# Design review: a nanobody against Cys-tRNA(Pro)/Cys-tRNA(Cys) deacylase

The target is Cys-tRNA(Pro)/Cys-tRNA(Cys) deacylase from Pseudomonadota.

Target sequence: MTPATKALERAGKAYRTIEVDDYQGAARQARLAEQLGVTMDAVFKTLVARLDDVDLAIAVVPIGRDLNLKALAALAGRKKAAMAQADEAQAATGYVLGGISPLGHRRRLPVFADESLRDHAQVFVSAGRRGLELALTPDDLVACSQARLGSLAR

Starting nanobody, numbered sequentially rather than by an antibody scheme: QVQLVESGGGLVQAGGSLRLSCAASGFTTSEIDWYWYRQAPGKEREWVAAILSDGGSTRYADSVKGRFTISRDNAKNTVYLQMNSLKPEDTAVYYCNVLEWKDGKRIGGYWGQGTQVTVSA

Co-folded model of the target and the binder:
């Protein structure tokens, strides 16, 4: 279905998909959590950052929180991080903005995830298309993405 | 419509045990993921335990592993949380949460009203 679901299937990991509205209005994050039937802190967004003006990395943080770029740089052993430009994020991942998954990237990219990921029985991330979410266990997400965990949300 | 009713809460001494129940009705499928959450005063709601429809896999938050056991009775549409070796920090309102699936697609998510657990020192 998507590169992300293919990666999970190749790894033999269970997952579910959920179709949701691609709503962009006020309180969109609360609406997404309501549609999923879970707390907002179980829903994670996938962001692309540039480390030391050179390398791209994936950051996974709760949808209601911001990425702490300083913390990301430190966890990655780098001096600084900035949000990647839209076109380079899409080219590197093979996804469109608003639908970037932490799995199934076109290029091999290091993945860093907020440690609160493990505070849930299941977590929700993009499946690689707008309006399509994945539900899977945190352990399977970490195993399949090779994510390193740290305190990345503020 | 789906209804969830928690019961079994109460006051208990530290080191004691309680068994919570969540009785459900109104599901249209058999593919049900069951969760227990809790919320202490002044804190965010946090996940405690889950029993999933993928063959009954169980999951636990680190803070309760080895002390709490989730189980279910499909014939009664009821999930249980056996809480042993209770500590004052387990004091919270405990909520039942359910995700209902059909053919890999979510068709509903539901919350109960909660049941109070108070663990005295």
């Amino acid at each position: 279905m998507t590169p992300a679901t293919k990666a999970l299937e190749r790894a033999g990991k269970a997952y579910r998909t959920i179709e949701v509205d691609d709503y962009q209005g006020a309180a969109r994050q609360a609406r997404l959590a309501e549609q999923l039937g879970v707390t907002m802190d179980a829903v994670f967004k996938t962001l692309v950052a540039r480390l030391d003006d050179v390398d791209l990395a994936i950051a996974v943080v709760p949808i209601g929180r911001d990425l702490n770029l300083k913390a990301l740089a430190a966890l990655a052993g780098r001096k600084k991080a900035a949000m990647a430009q839209a076109d380079e994020a899409q080219a590197a991942t093979g996804y469109v903005l608003g639908g970037i998954s932490p799995l199934g990237h076109r290029r091999r990219l290091p993945v860093f995830a907020d440690e609160s990921l493990r505070d849930h029985a299941q977590v929700f991330v993009s499946a690689g298309r707008r309006g399509l979410e994945l539900a899977l266990t945190p352990d399977d997400l970490v195993a399949c993405s090779q994510a390193r965990l740290g305190s990345l949300a503020r | 419509q789906v209804q969830l009713v928690e019961s079994g809460g109460g006051l208990v001494q530290a080191g004691g045990s309680l068994r919570l129940s969540c009785a459900a009705s109104g599901f249209t499928t058999s593919e049900i993921d069951w969760y227990w959450y809790r919320q202490a005063p002044g804190k965010e709601r946090e996940w405690v335990a889950a029993i999933l429809s993928d063959g009954g896999s169980t999951r636990y938050a680190d803070s309760v592993k080895g002390r709490f056991t989730i189980s279910r009775d499909n014939a009664k549409n009821t999930v249980y949380l056996q809480m042993n070796s209770l500590k004052p920090e387990d004091t919270a309102v405990y909520y039942c949460n359910v995700l209902e699936w059909k053919d890999g697609k979510r068709i509903g998510g539901y919350w109960g009203q909660g049941t109070q657990v108070t663990v005295s020192a």

All structures and binding effects described here are computed, and experiments would be needed to confirm them.

## 1. Asp54Tyr

Tyrosine replaces the binder's Asp54, a CDR2 residue with no stable target contact. The mutant is a far better predicted binder and becomes the current lead.

Tyr54 packs against target Ala14, Tyr15, Arg16, Gln122, Ala135 and Leu136, and hydrogen-bonds to Gln122. The nanobody shifts: its Leu52 meets target Gln122, while its Arg59 and Gly104 bond to the target backbone at Ala121 and Glu19, respectively. Contacts with target Val38 and Thr39 are lost, as is the salt bridge from binder Glu31 to target Arg16. Burying a large ring on a previously unused patch probably outweighs these losses.

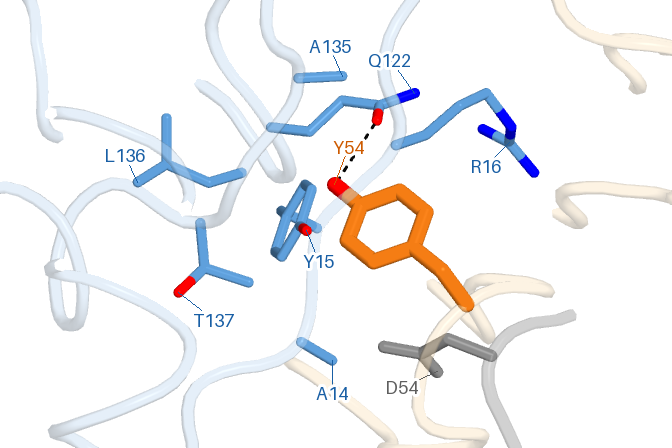
Asp54Tyr near target Ala14, Arg16 and Gln122, with the old binder laid onto the new pose, the old side chain gray, the new one orange and target residues blue. Here and below, any dashes link polar atoms that lie close in one sampled model; a bond that most other predictions lack is treated as absent in the text.

## 2. Tyr54Leu

This mutant puts leucine in place of Tyr54, which spans the target from Ala14, Tyr15 and Arg16 to Gln122, Ala135 and Leu136. The modelled interface deteriorates sharply, so tyrosine stays.

Leu54 reaches only target Ala14, Tyr15 and Arg16. The binder's Glu31 salt bridge returns, but the contacts just gained by its Leu52, Arg59 and Gly104 disappear. Hydrophobicity alone seems insufficient without tyrosine's reach and hydrogen bonding.

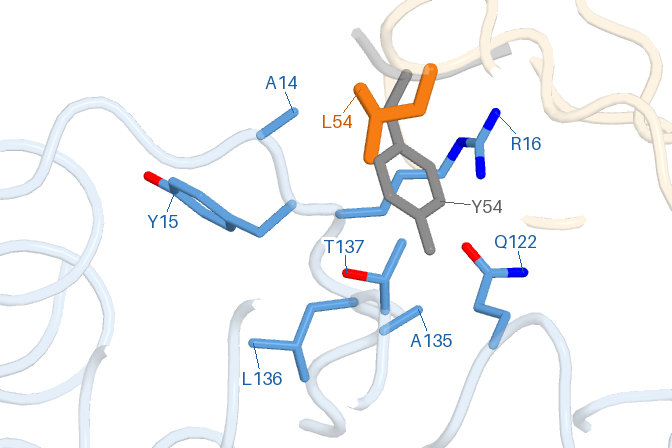
Tyr54Leu beside target Ala14, Tyr15, Arg16 and Gln122.

## 3. Tyr35Phe, Leu52Arg and Ser53Gly

These substitutions alter Tyr35 in CDR1, which touches target Ala121 and bonds to Gln122, and two CDR2 residues: Leu52, resting on target Gln122, and Ser53, bonded to target Arg16. Together they are predicted to be very damaging, and the current lead is unchanged.

The mutant cannot be placed reliably on the target, so its contacts are unknown. An added arginine might be repelled by target Arg16, but no single substitution can be blamed.

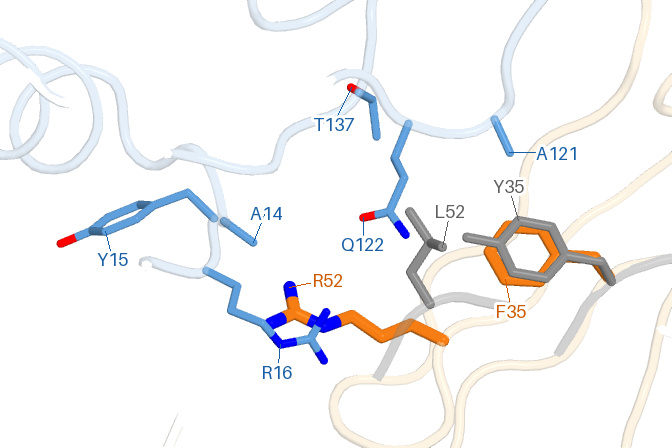
Leu52Arg and Tyr35Phe laid onto the earlier design's pose, near target Arg16, Ala121 and Gln122.

## 4. Arg59Tyr

Arg59 in CDR2 becomes tyrosine. The arginine bonds to the backbone of target Ala121, lies against Thr137 and Pro138, and forms a salt bridge with Asp139. The substitution is predicted to impair binding severely and is dropped.

Tyr59 retains only the contact with target Thr137. Binder Tyr54 also loses target Ala135, and binder Gly104 loses its bond to target Glu19, suggesting that the bulky ring disturbs how the nanobody sits.

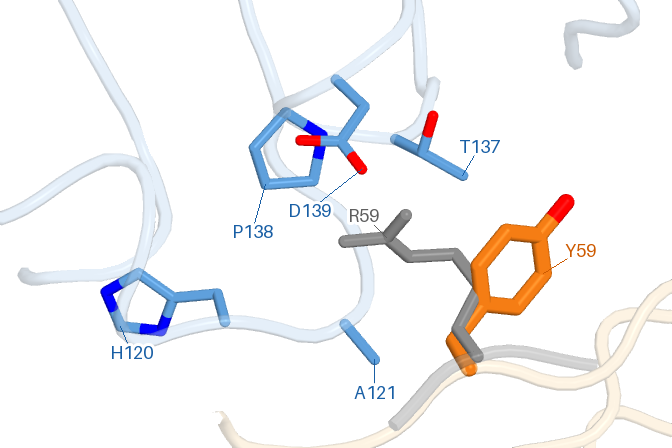
Arg59Tyr with target Ala121, Thr137, Pro138 and Asp139.

## 5. Leu99Tyr

In CDR3, tyrosine replaces Leu99, which only grazes target Gly37, Val38 and Gln122. The result is a poorer predicted binder, and leucine is retained.

Tyr99 packs against target Gly37 and bonds to its backbone, but binder Arg106 loses its hold on target Glu34 and Leu36. The larger side chain may gain its contacts at a neighbour's expense.

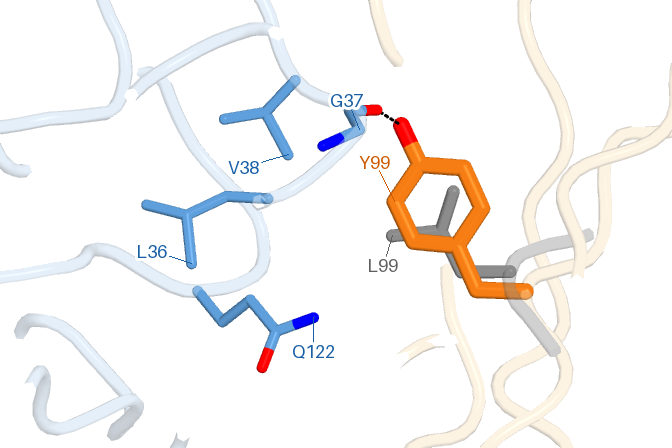
Leu99Tyr among target Leu36, Gly37, Val38 and Gln122.

## 6. Tyr54Met, Gly55Phe and Arg106Lys

This mutant changes Tyr54, which covers the target patch around Arg16 and Gln122, and Gly55, which brushes target Ala14. It also changes Arg106 in CDR3, which bonds to the backbone of target Glu34 and lies along Leu36 and Gly37. Predicted binding is greatly impaired, and none of the substitutions is kept.

No dependable binding arrangement emerges. Losing the Tyr54 ring is a plausible cause, though the other changes may contribute.

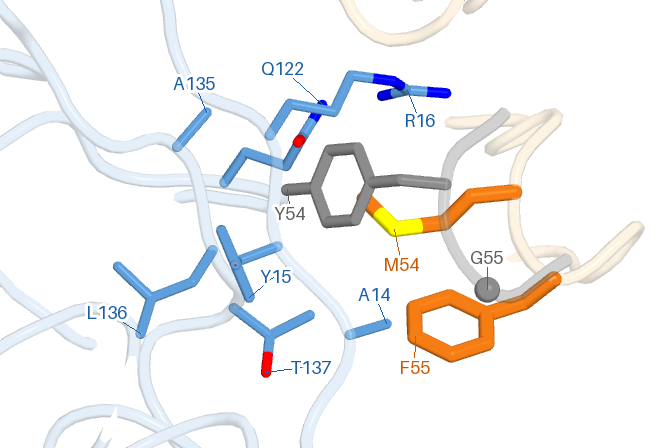
Tyr54Met and Gly55Phe near target Ala14, Arg16 and Gln122.

## 7. Arg59His

Histidine replaces binder Arg59, which contacts target Ala121, Thr137, Pro138 and Asp139. The substitution is predicted to be tolerated, with no clear gain, so the current lead keeps arginine.

His59 touches only target Thr137, just as Tyr59 does, so arginine's salt bridge and backbone bond appear dispensable. The smaller ring may fare better than tyrosine because it leaves the rest of the interface intact.

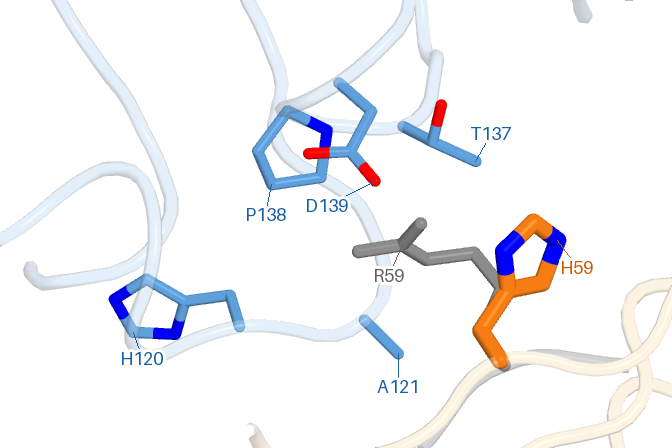
Arg59His with target Ala121, Thr137, Pro138 and Asp139.

## 8. Ala50Ser

Ala50 in CDR2, in marginal contact with target Ala121, becomes serine. The modelled interface deteriorates, and alanine stays.

Ser50 makes the same faint contact, so the contacts do not explain the result. One possibility is that a partly buried hydroxyl gives up water without finding a partner.

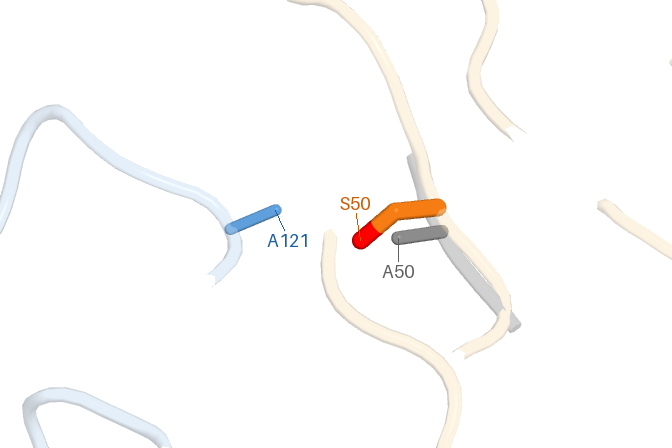
Ala50Ser beside target Ala121.

## 9. Ala50Gly, Tyr54Ser and Arg59Phe

All three substitutions fall in CDR2, where Ala50 skims target Ala121, Tyr54 covers the patch around target Gln122, and Arg59 reaches target Ala121 and Thr137 through Asp139. This mutant is a far poorer predicted binder and is set aside.

Its position on the target is too uncertain to assign contacts. Serine probably cannot fill tyrosine's space, and phenylalanine may share the drawback of Tyr59, but the effects cannot be separated.

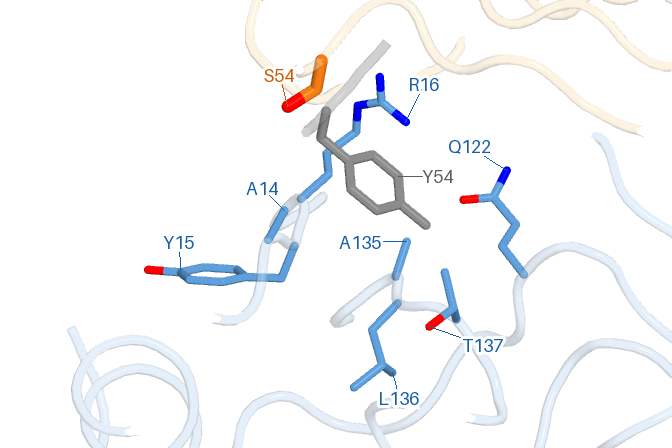
Tyr54Ser laid onto the earlier design's pose, near target Ala14, Arg16 and Gln122.

## 10. Ser57Ile

Isoleucine replaces Ser57, a CDR2 residue without a persistent target contact. The substitution is predicted to be advantageous and joins the current lead.

Ile57 packs against target Thr137, probably offering a nonpolar surface to the threonine's methyl group. Elsewhere, binder Leu99 settles onto target Gly37, and binder Arg106 gains a bond to the backbone of target Gln35.

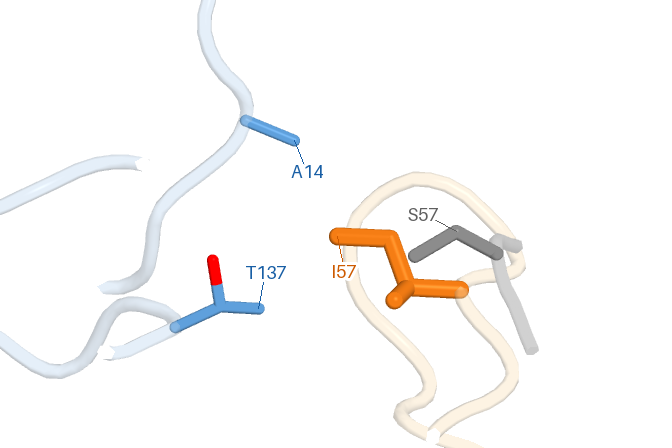
Ser57Ile with target Ala14 and Thr137.

## 11. Gly55Arg

Gly55 in CDR2, which lightly touches target Ala14, becomes arginine. The change is predicted to be highly damaging, so glycine remains.

Arg55 rests on target Ala14, but neighbouring binder Tyr54 loses its packing with target Ala135 and Leu136 and a hydrogen bond to the Leu136 backbone. Glycine's small size or backbone freedom may be what lets the loop seat the tyrosine.

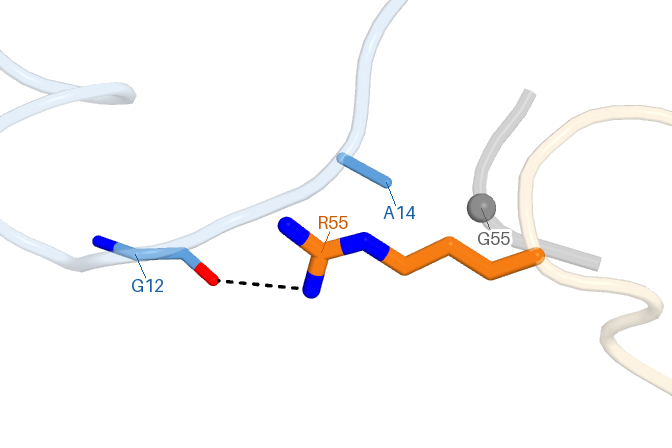
Gly55Arg near target Gly12 and Ala14.

## 12. Ser53Asn and Arg106Met

These substitutions replace binder Ser53, which bonds to target Arg16, and binder Arg106, which bonds to the target backbone at Glu34 and Gln35 and touches Gly37. The pair is predicted to impair binding and is not carried forward.

Asn53 scarcely reaches target Arg16, while Met106 lies against target Leu36 and Gly37 without the backbone bonds. Lost hydrogen bonding at either site could account for the decline.

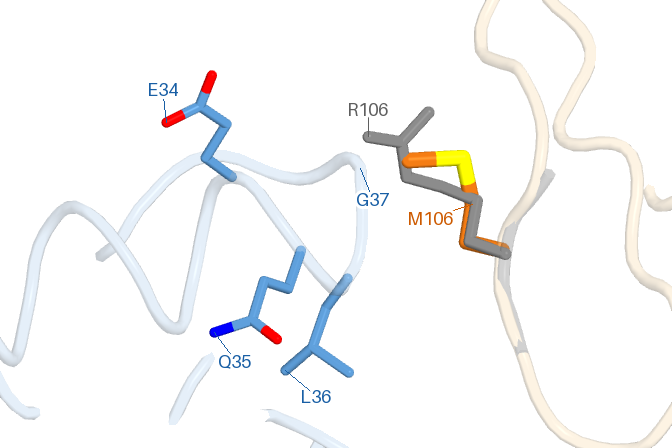
Arg106Met alongside target Glu34, Gln35, Leu36 and Gly37.

## 13. Glu31Asp and Ile32Val

Two CDR1 side chains are shortened: Glu31, now only loosely touching target Arg16, and Ile32, which has no lasting target contact. The modelled interface improves, making this mutant the current lead.

Asp31 forms a salt bridge with target Arg16, whereas Val32 still makes no stable contact. The shorter acid may position its charge better, although an indirect contribution from valine cannot be excluded.

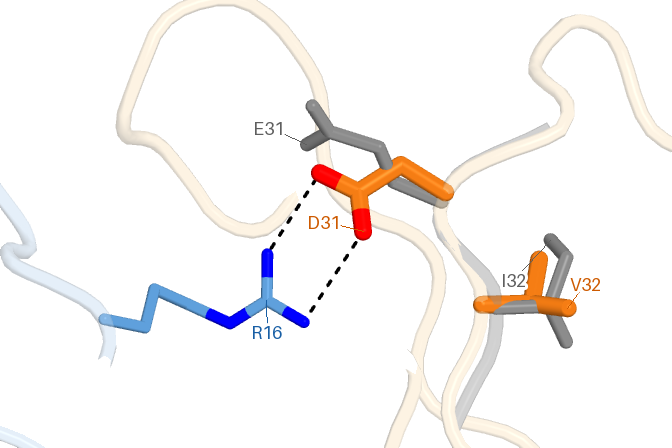
Glu31Asp and Ile32Val with target Arg16.

## 14. Gly104Glu

Glutamate replaces Gly104 in CDR3, whose backbone bonds to that of target Glu19. Predicted binding is essentially unchanged, and the current lead keeps glycine.

Glu104 preserves the backbone bond and adds packing and a hydrogen bond with target Thr17. It also brings a negative charge close to target Glu19, which may cancel those gains.

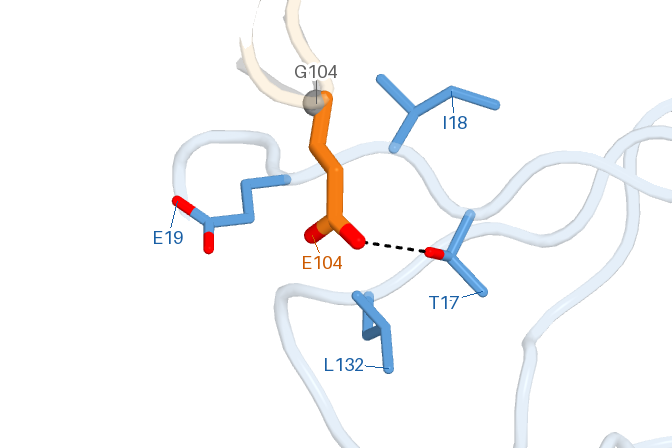
Gly104Glu beside target Thr17, Ile18 and Glu19.

## 15. Tyr35Phe, Thr58Ile and Gly109Ala

Of the binder residues replaced here, Tyr35 touches target Ala121 and bonds to Gln122, while Thr58 in CDR2 and Gly109 in CDR3 make no consistent target contact. The combination is predicted to improve binding, and all three substitutions enter the current lead.

Phe35 stays on target Ala121 without the hydrogen bond, Ile58 gains no contact, and Ala109 just grazes target Gly37. Binder Asp33 loses a bond to target Gln122, Tyr54 stops packing against that residue, and binder Trp47 leaves target Asp119. These contacts do not explain the gain, which might instead reflect a more stable binder conformation and cannot be credited to any one substitution.

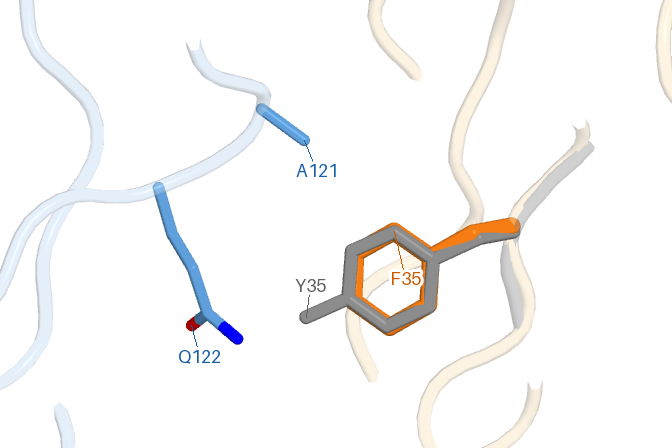
Tyr35Phe with target Ala121 and Gln122.

## 16. Tyr54Ile

Isoleucine takes the place of binder Tyr54, which now packs against target Ala14, Tyr15, Arg16, Ala135 and Leu136 and bonds to Gln122. The mutant is a poorer predicted binder, so tyrosine is kept.

Ile54 preserves most of the packing but misses target Ala135 and the bond to Gln122, which bonds to binder Asp33 instead. A branched aliphatic side chain seems to be only a partial substitute for the phenolic ring.

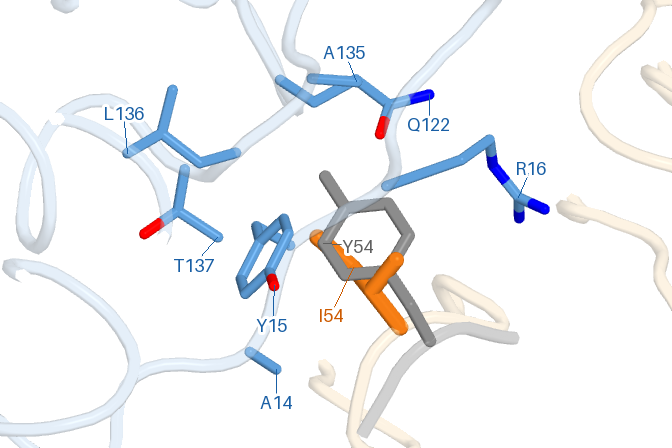
Tyr54Ile near target Arg16, Gln122, Ala135 and Leu136.

## 17. Tyr54Leu and Arg106Leu

Leucine replaces both binder Tyr54, on the patch around target Arg16 and Leu136, and binder Arg106, which runs along target Glu34 through Gly37. The modelled interface deteriorates greatly, leaving the current lead in place.

Leu54 again reaches only target Ala14, Tyr15 and Arg16, and Leu106 touches only target Leu36. Binder Trp47 regains target Asp119, but binder Leu52, Ser53 and Gly104 all lose contacts. Given mutant 2, Tyr54Leu may suffice to explain the decline, so the cost of Arg106Leu is unclear.

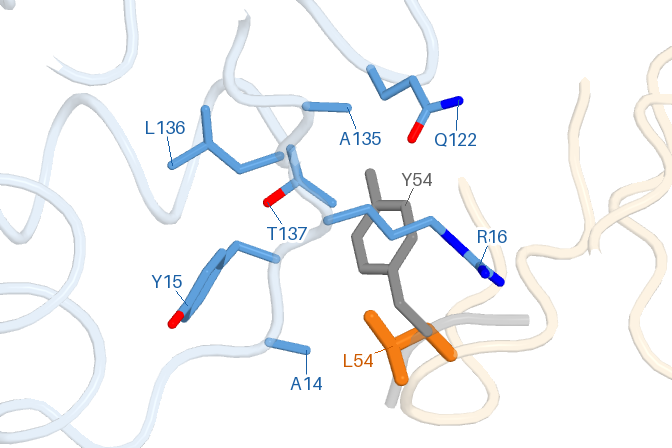
Tyr54Leu with target Ala14, Tyr15, Arg16 and Leu136.

## The final design and what the predictions favor

Mutant 15 is the best design overall, a far better predicted binder than the starting nanobody, with a confidently modelled interface. It carries Glu31Asp, Ile32Val, Tyr35Phe, Asp54Tyr, Ser57Ile, Thr58Ile and Gly109Ala.

Final sequence: QVQLVESGGGLVQAGGSLRLSCAASGFTTSDVDWFWYRQAPGKEREWVAAILSYGGIIRYADSVKGRFTISRDNAKNTVYLQMNSLKPEDTAVYYCNVLEWKDGKRIGAYWGQGTQVTVSA

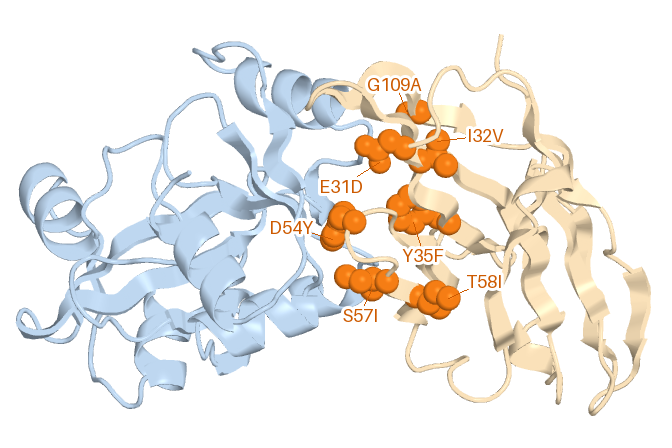
The final complex, with the target pale blue, the binder pale orange and side chains that differ from the start as orange spheres.

Above all, the predictions favor tyrosine at binder position 54, where it spans target Ala14 through Arg16, Ala135 and Leu136 and hydrogen-bonds to Gln122. Around it, they favor glycine at 55, a small nonpolar residue at 50, and a hydrophobic side chain at 57 against target Thr137. Position 59 accepts arginine or histidine.

Target Arg16 is the main polar partner, met by the binder's acidic Asp31 and Asp33, hydrogen-bonding Ser53 and aromatic Trp101. Binder Phe35 and Trp47 cover target Ala121, and a hydroxyl at 35 appears unnecessary in this design. In CDR3, Gly104 and Arg106 hydrogen-bond to the target backbone. Support for binder Asp33, Trp47 and Trp101 comes from modelled contacts alone, and Ser53 and Arg106 are varied only alongside other substitutions.

The predictions disfavor aliphatic residues or aspartate at binder position 54, arginine at 55, serine at 50, and tyrosine at 59 or 99. Added bulk does best where it fills unused space, and poorly where it costs Tyr54 or Arg106 their existing contacts.